Target, a zinc-finger domain-containing protein from Bacteroidota: MINRWKLSCRAATELMERQLREELNRSEKIKLGLHTLICSACRRYEKQTQLIEQLFRAKEKAAMEAKTEAQIEILEEKILEELKRKDLD

Starting binder, an 89-residue minibinder: QSLEELDVLILKALKEALKNFLIAAENGIISIEAMEIAKKRLRKNIDKFAKMLVNPDLEEDVKDLKKDFAKVAKKVDKIIAKEKKAESQ

This is the structural model for those sequences.
């Protein structure tokens, strides 16, 4: 039982890699889907991968927003200093 | 979520992924192909994280993570070699 389960997980990970290349037929897609519903290790692996990708995307978005805000603040300070020097108000 | 707080979360997720990768490899849960794929992805993610790190408090932790990855990768490479030898017999 345990050895058959280990071999099934090994086969599932190979199917997951082939699925990324869109090489699975209908039967293989069904077998993979059933395995991931039953095997918590494969499900956890998928969730962990998704979490890391989500965190990287969140950081990239936040970094872009912070850079834009800093650039706007620097520009605003320069404009206000220039207006103050010219005594426009 | 500040960029520094996101760095903490990404570090934590990468450390968990590395730990779970070693456990899965040592217990024979994932295939040789999956071990190679996961190793490459972890290295890529760790290198990406190191390049985008903004939290100065984590510089030593990232250094330690890279060292831990090298140790895990070495162990996993030995497991792969052992399993390839067994399969060819």
């Amino acid at each position: 039982m345990i050895n058959r389960w280990k071999l099934s997980c090994r086969a599932a990970t190979e199917l997951m890699e082939r699925q990324l290349r869109e090489e699975l037929n209908r039967s293989e897609k069904i077998k993979l889907g059933l395995h991931t519903l039953i095997c918590s290790a494969c499900r956890r692996y998928e969730k962990q991968t998704q979490l890391i990708e989500q965190l990287f995307r969140a950081k990239e978005k936040a970094a872009m927003e912070a850079k834009t805000e800093a650039q706007i603040e620097i520009l605003e300070e320069k404009i206000l200093e220039e207006l103050k020097r010219k005594d426009l108000d | 979520q500040s960029l520094e707080e996101l760095d903490v979360l990404i570090l934590k997720a990468l450390k968990e992924a590395l730990k779970n990768f070693l456990i899965a490899a040592e217990n024979g849960i994932i295939s040789i192909e999956a071990m190679e794929i996961a190793k490459k992805r972890l290295r890529k993610n760790i290198d990406k994280f190191a390049k985008m790190l903004v939290n100065p408090d984590l510089e030593e932790d990232v250094k330690d993570l890279k060292k831990d990855f090298a140790k895990v990768a070495k162990k996993v490479d030995k497991i792969i070699a052992k399993e390839k030898k067994a399969e060819s017999q």

The site was helical. The binder's first two helices lay against a hydrophobic patch formed by target Ile52, Leu55 and Phe56, flanked by Lys59. The loop between them reached target Arg10 and Thr13, near acidic Glu14 and Glu17. All structures and binding outcomes here were predicted by computer, not measured.

## Mutant 1: positions 7 and 16

Asp7Asn and Glu16Ser removed two negative charges from the binder's first helix. Asp7 had formed a salt bridge with target Lys59, while Glu16 only grazed target Gln48. The calculation disfavored the pair, and the starting design remained the current lead. No reliable bound structure emerged, so loss of the salt bridge was only a plausible cause.

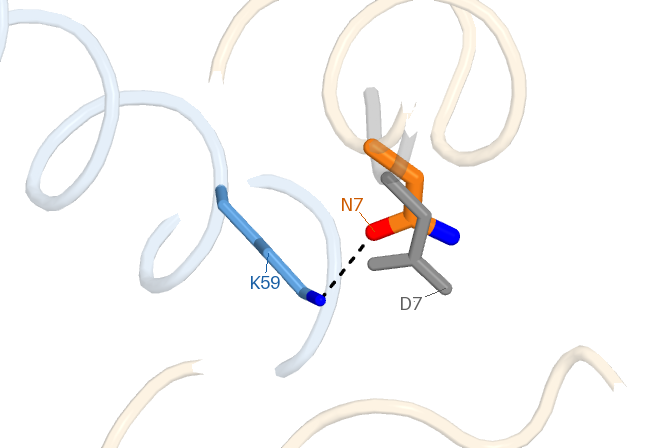
Asp7Asn beside target Lys59, with the old side chain gray, the new one orange and target residues blue. Dashes in these pictures mark polar contacts in a single prediction; only those that persist from model to model count as bonds in the text.

## Mutant 2: position 45

Asn45Gln lengthened a second-helix side chain that rested against target Phe56. Computed binding went up, and this became the current lead. Gln45 kept the same contact. In later leads it also hydrogen-bonded to target Glu53, suggesting that the extra reach was useful.

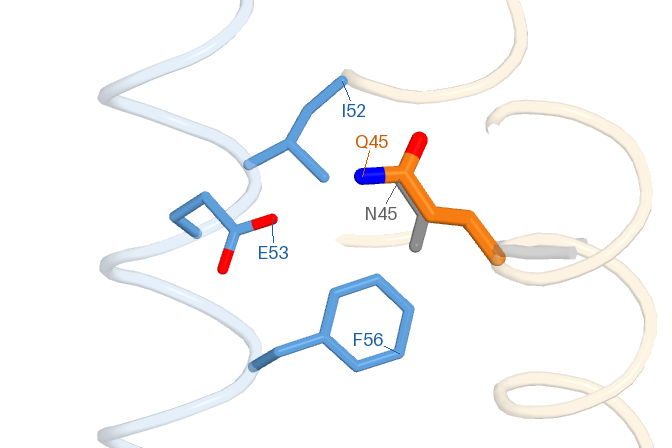
Asn45Gln with target Ile52, Glu53 and Phe56.

## Mutant 3: positions 3, 6, 8 and 20

This mutant combined Leu3Glu, Leu6Ile, Val8Lys and Asn20Gln. Leu3 had touched target Lys59, Ala62 and Ala63, and Leu6 target Ala58 and Lys59. Val8 had no lasting partner, and Asn20 skimmed target Gln48.

Predicted affinity was essentially unchanged, so none was kept. Glu3 formed a salt bridge with target Lys59, Ile6 preserved leucine's contacts, Gln20 settled against target Gln48, and Lys8 stayed free. An exposed salt bridge may barely repay the cost of shedding water.

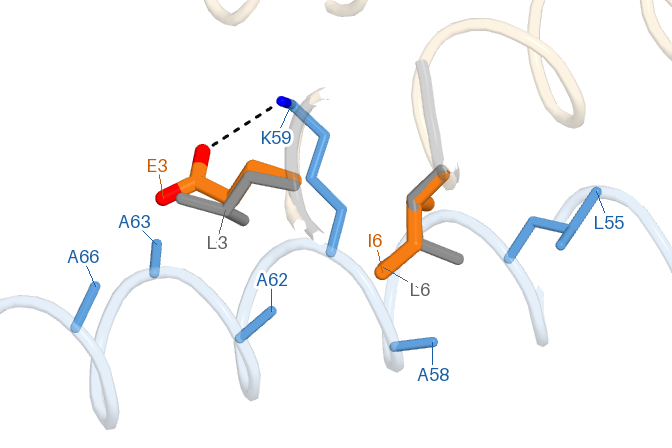
Leu3Glu and Leu6Ile with target Leu55, Ala58, Lys59, Ala62, Ala63 and Ala66.

## Mutant 4: positions 30 and 37

Ile30His altered a loop residue that lay against target Thr13 and hydrogen-bonded through its backbone to target Arg10. Ile37Met altered one that touched target Glu17. The pair was predicted to stabilize the complex and was carried forward.

His30 kept those contacts, added a hydrogen bond to target Thr13 and reached target Tyr45. Met37 spread across target Glu14, Glu17, Arg18 and Arg21, whose carbon stems can support a flexible, nonpolar chain. Binder Glu33 also no longer crowded the like-charged target Glu14. Any of these could have helped.

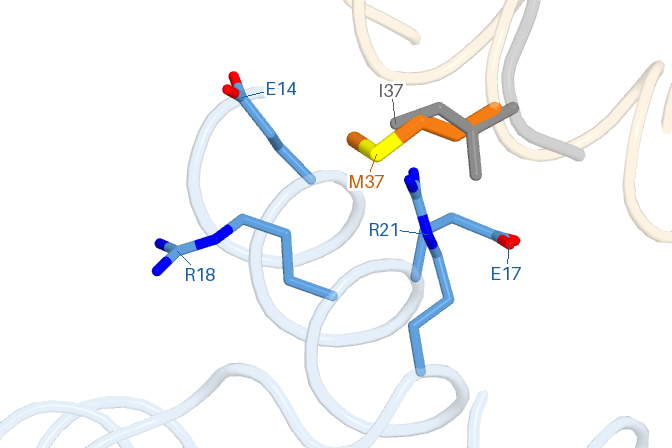
Ile37Met among target Glu14, Glu17, Arg18 and Arg21.

## Mutant 5: positions 11, 16, 17 and 29

Leu11His, Glu16Asp, Ala17Phe and Ile29Ala came together. Ala17 had touched target Gln48, which Glu16 brushed. Ile29 was loosely near target Cys9, Arg10 and Thr13, and Leu11 had no stable partner. The set was expected to enhance affinity and joined the current lead.

Phe17 nestled among target Tyr45, Gln48, Thr49 and Ile52, and binder Asn20 gained a hydrogen bond to target Gln48. The other three replacements remained peripheral. The ring may have helped by burying more surface, but it was not tested alone.

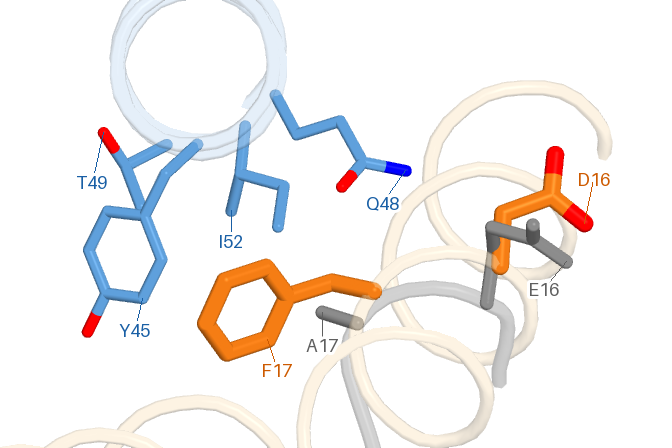
Ala17Phe and Glu16Asp with target Tyr45, Gln48, Thr49 and Ile52.

## Mutant 6: positions 34, 41, 45 and 49

Ala34His, Arg41Ala, Gln45Asn and Phe49Ile all fell in the second helix. Ala34 had sat against target Thr13 and Glu14, while Arg41 paired with target Glu17 and touched target Leu20. Gln45 hydrogen-bonded to target Glu53 and, like Phe49, contacted target Phe56. Computed binding went down, and the set was dropped.

His34 lay instead against target Cys42 and Tyr45, and the backbone bonds from binder Gly28 and His30 to target Arg10 disappeared. Ala41 lost the salt bridge and Asn45 the hydrogen bond, though Asn45 and Ile49 still met target Phe56. Crowding and lost polar contacts were both possible causes.

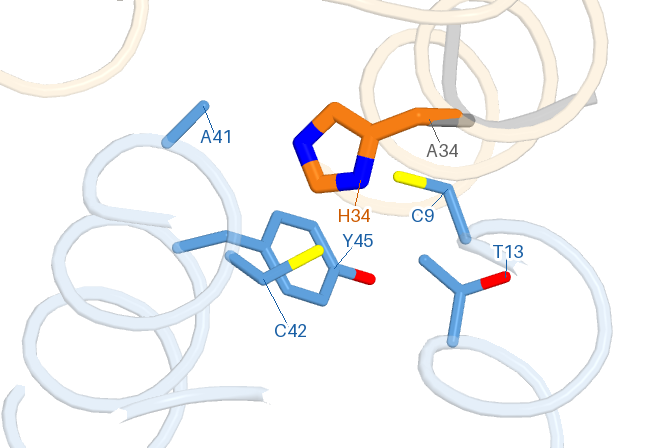
Ala34His with target Cys9, Thr13, Ala41, Cys42 and Tyr45, the old binder overlaid on the new pose.

## Mutant 7: positions 13, 21, 49 and 53

The replacements were Ala13Asn, Phe21Ile, Phe49Trp and Leu53Tyr. Phe49 had leaned on target Phe56. The others made glancing contacts: Ala13 with target Leu51, Ile52 and Leu55, Phe21 with target Tyr45, and Leu53 with target Lys59. The calculation strongly disfavored this mutant, and it was discarded.

Asn13 pressed a polar amide against those three hydrophobic residues, perhaps at a cost in lost hydration. Ile21 lost touch with the target, Trp49 and Tyr53 kept their predecessors' partners, and several second-helix contacts vanished.

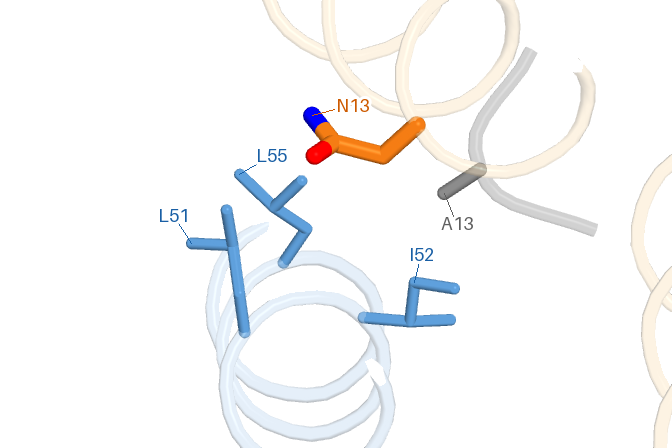
Ala13Asn with target Leu51, Ile52 and Leu55.

## Mutant 8: positions 17 and 20

Phe17Tyr added a hydroxyl to the ring lying among target Tyr45, Gln48, Thr49 and Ile52. Asn20Ser shortened a residue hydrogen-bonded to target Gln48. Computed binding held about level, leaving the current lead in place.

Tyr17 hydrogen-bonded to target Tyr45, and Ser20 retained the bond to target Gln48. However, binder Met37 lost some packing and binder Glu33 again crowded target Glu14, so gains and losses may have canceled.

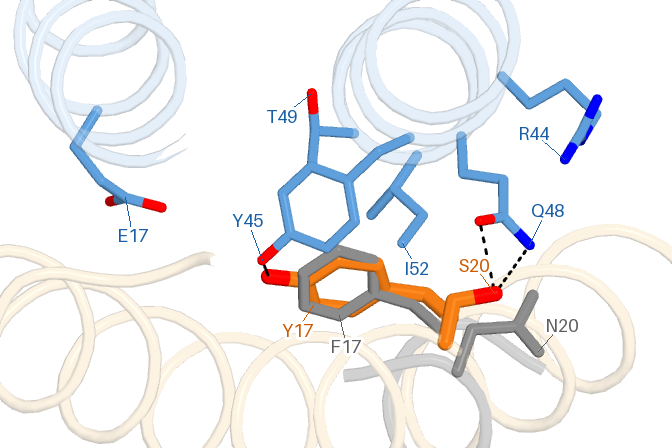
Phe17Tyr and Asn20Ser with target Glu17, Arg44, Tyr45, Gln48, Thr49 and Ile52.

## Mutant 9: positions 14 and 45

Leu14Arg put a charge where leucine had met target Ile52. Gln45Leu removed the amide that bonded to target Glu53 beside Phe56. Together they were predicted to destabilize the complex greatly, and neither was kept.

The binder shifted, leaving Arg14 only grazing target Ile52 and Leu45 against target Thr49. The loop lost its backbone bonds to target Arg10. Arginine probably suited the hydrophobic patch poorly, though the missing amide could also have mattered.

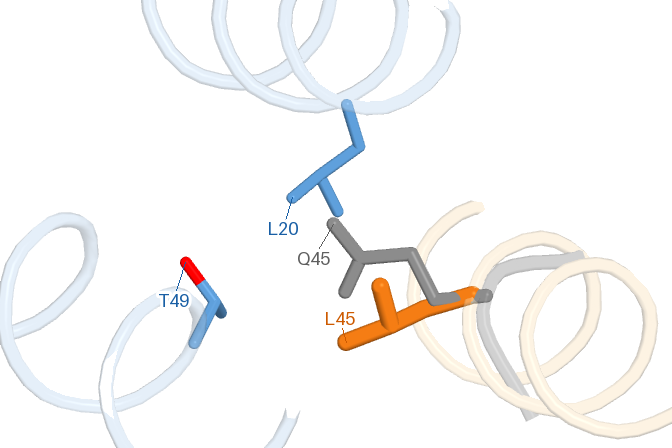
Gln45Leu with target Leu20 and Thr49, the old binder overlaid on the new pose.

## Mutant 10: positions 13 and 53

Ala13Met enlarged the residue that skimmed target Leu51, Ile52 and Leu55, while Leu53Pro changed a loop residue loosely touching target Lys59. The calculation was indifferent, and the current lead stood.

Met13 engaged those three hydrophobic residues and target Gln48, but binder Asn20 lost its bond there. Pro53 took over binder Met52's backbone bond to target Lys59. Contacts seemed to have been traded with little net gain.

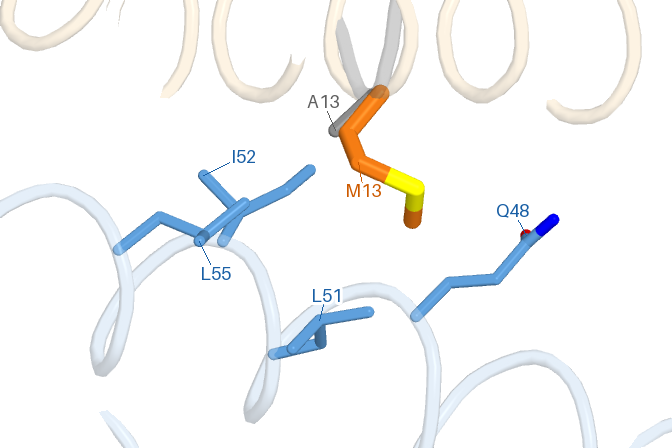
Ala13Met with target Gln48, Leu51, Ile52 and Leu55.

## Mutant 11: positions 3, 17, 34 and 49

Leu3Phe, Phe17Ile, Ala34Phe and Phe49Glu spanned the interface. In the same order, the old residues had touched target Lys59, Ala62 and Ala63; target Tyr45, Gln48, Thr49 and Ile52; target Thr13 and Glu14; and target Phe56. Computed binding fell sharply, and the set was rejected.

The binder moved, again breaking the loop's bonds to target Arg10. Phe34 lay against target Cys9, Cys42 and Tyr45, and Glu49 scarcely reached target Phe56. Phe3 lost target Lys59, and Ile17 lost target Thr49. Bulk at binder position 34 and charge beside the target's aromatic ring were likely liabilities.

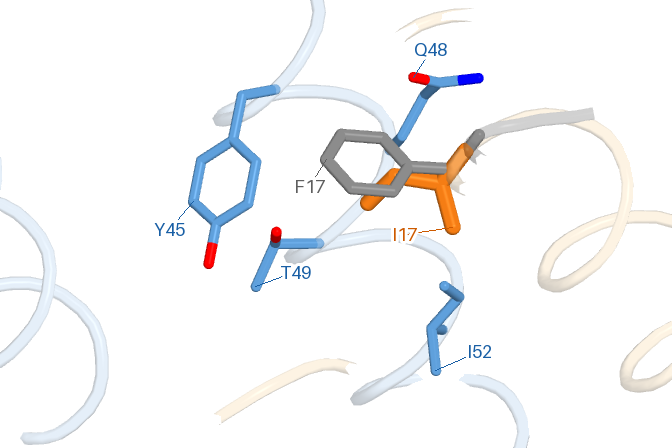
Phe17Ile with target Tyr45, Gln48, Thr49 and Ile52, the old binder overlaid on the new pose.

## Mutant 12: positions 24, 33, 40 and 49

This mutant carried Ala24Met, Glu33Lys, Lys40Ala and Phe49Leu. Ala24 and Lys40 had lacked regular partners, Glu33 lay against target Glu14, and Phe49 against target Phe56. The combination was favored by the calculation and became the current lead.

Met24 reached target Tyr45, Leu49 maintained the contact with target Phe56, and Ala40 stayed clear. Binder Ala29 gained a backbone bond to target Thr13. Lys33 put a positive charge beside target Glu14, plausibly a better match, although no replacement could be credited individually.

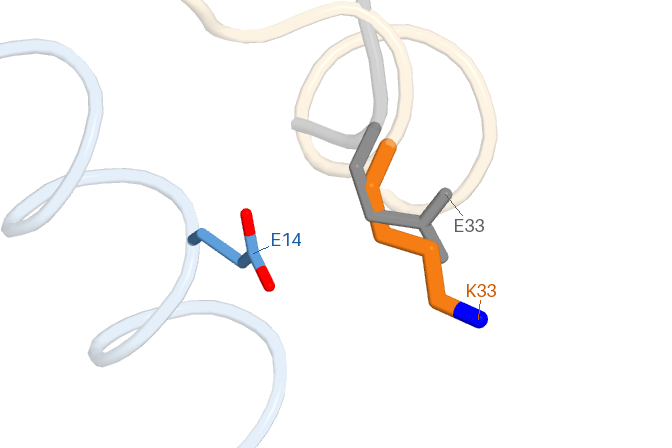
Glu33Lys beside target Glu14.

## Mutant 13: positions 17 and 31

Phe17Gly removed the ring from among target Tyr45, Gln48, Thr49 and Ile52. Ser31Gly removed a loop side chain from the residue hydrogen-bonded to target Glu14. The pair was expected to enhance affinity, and both entered the current lead.

The glycines made only faint contacts, and the bonds from binder Asn20 to target Gln48 and binder His30 to target Arg10 were lost. However, binder Ala13 gained a backbone bond to target Gln48, binder Leu14 reached target Phe56, and binder Met24 reached target Cys42. Removing bulk may have let the helix settle closer; in this setting the ring was dispensable.

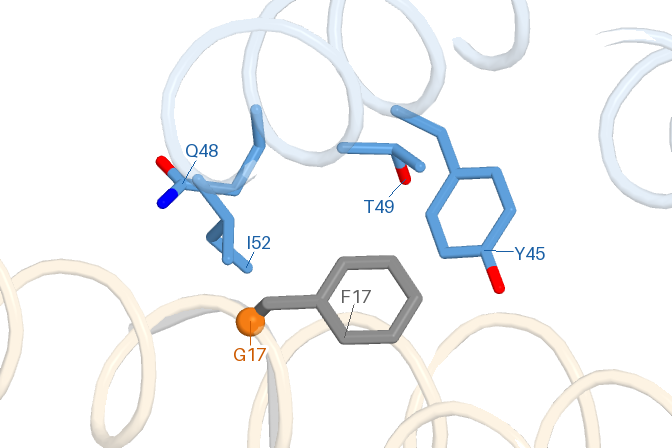
Phe17Gly with target Tyr45, Gln48, Thr49 and Ile52.

## Mutant 14: positions 3 and 45

Leu3Tyr enlarged the residue touching target Lys59, Ala62 and Ala63. Gln45Val shortened the one bonded to target Glu53 beside Phe56. They were expected to reduce affinity and were not retained.

Tyr3 kept the same partners. Val45 still touched target Phe56 but could not supply the side-chain hydrogen bond, a likely cost. Second-helix packing against target Glu14 and Glu17 also thinned.

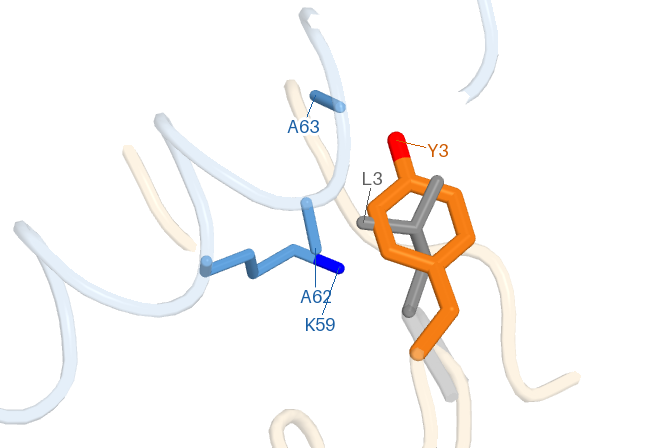
Leu3Tyr with target Lys59, Ala62 and Ala63.

## Mutant 15: positions 34 and 37

Ala34Leu and Met37Phe changed neighbors one helical turn apart. Ala34 had rested on target Thr13 and Glu14, and Met37 on target Glu17, Arg18 and Arg21. The calculation heavily disfavored the pair, so the current lead stayed.

Leu34 merely brushed target Cys9 and Cys42, Phe37 had no consistent partner, and binder Gly28 lost its bond to target Arg10. This was consistent with the other enlargements of binder Ala34, suggesting little room there, though the rigid Phe37 may have shared the blame.

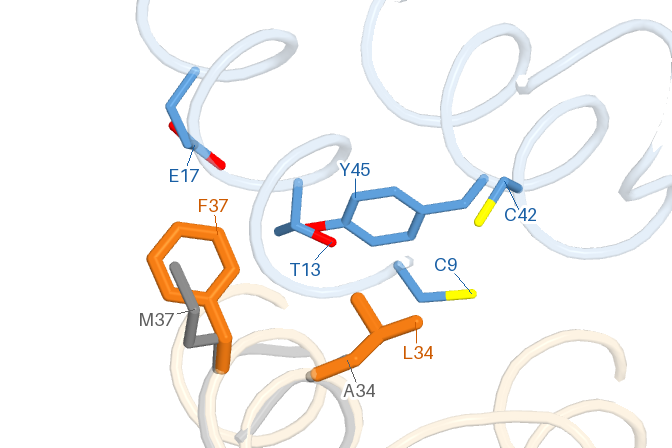
Ala34Leu and Met37Phe with target Cys9, Thr13, Glu17, Cys42 and Tyr45, the old binder overlaid on the new pose.

## Mutant 16: positions 3 and 38

Leu3Ile reshaped the residue against target Lys59, Ala62 and Ala63, and Ala38Tyr enlarged one against target Glu17. The pair was predicted to destabilize the complex severely and was set aside.

Ile3 kept leucine's partners. Tyr38 added a contact with target Tyr45, but binder His30 lost its hydrogen bond to that residue while regaining one to target Arg10. Binder Leu14 and Met24 also lost packing. The new ring may have disturbed a close fit.

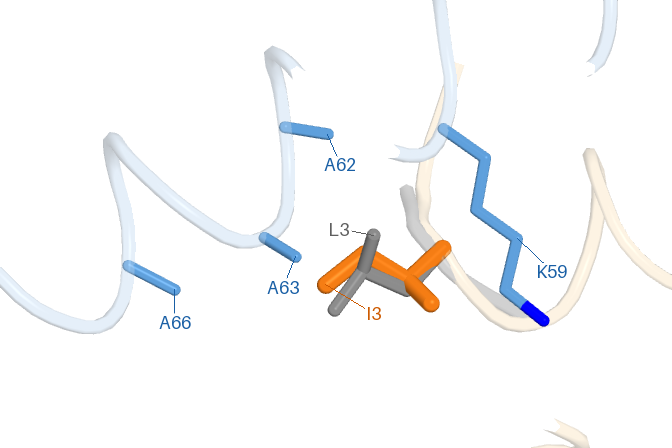
Leu3Ile with target Lys59, Ala62, Ala63 and Ala66.

## What the predictions favored

The best design was mutant 13, with a confidently modelled interface and computed binding far above that of the start.

Final binder: QSLEELDVLIHKALKDGLKNFLIMAENGAHGIKAMEMAKARLRKQIDKLAKMLVNPDLEEDVKDLKKDFAKVAKKVDKIIAKEKKAESQ

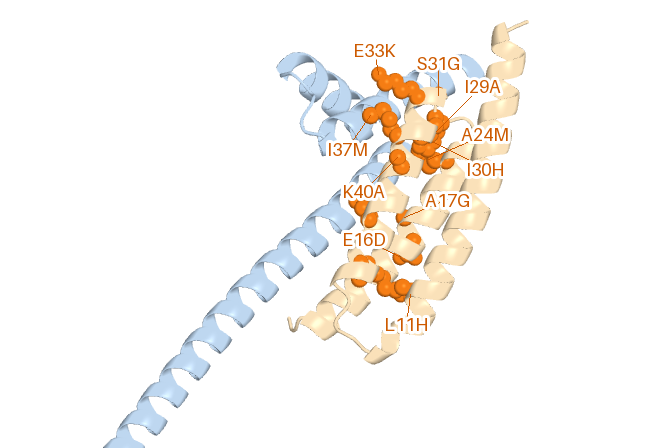
The final complex, with the target pale blue, the binder pale orange and side chains that differ from the start shown as orange spheres.

The predictions favored hydrophobic side chains at binder positions 10, 14, 49 and 52 around target Phe56, with leucines at 3, 6 and 9 extending the contact along that target helix. Flexible methionines suited binder position 24, against target Ala41, Cys42 and Tyr45, and position 37, across target Glu17, Arg18 and Arg21.

Complementary charges surrounded this packing: binder Asp7, Lys33, Arg41, Lys48 and Glu83 paired with target Lys59, Glu14, Glu17, Glu60 and Arg10, respectively. Binder Gln45 bonded to target Glu53, binder His30 to target Tyr45, and the loop backbone to target Arg10 and Thr13. Only Gln45 was tested alone, so the other preferences remained inferences.

The calculations favored keeping alanine at binder positions 34 and 38, and accepted glycine at 17 and 31. They argued against charge at binder positions 14 and 49, a polar amide at 13, and loss of the Asp7 salt bridge or the Gln45 amide. Larger side chains often added contacts without improving predicted binding, so the fit of the whole interface seemed to matter more than any local gain.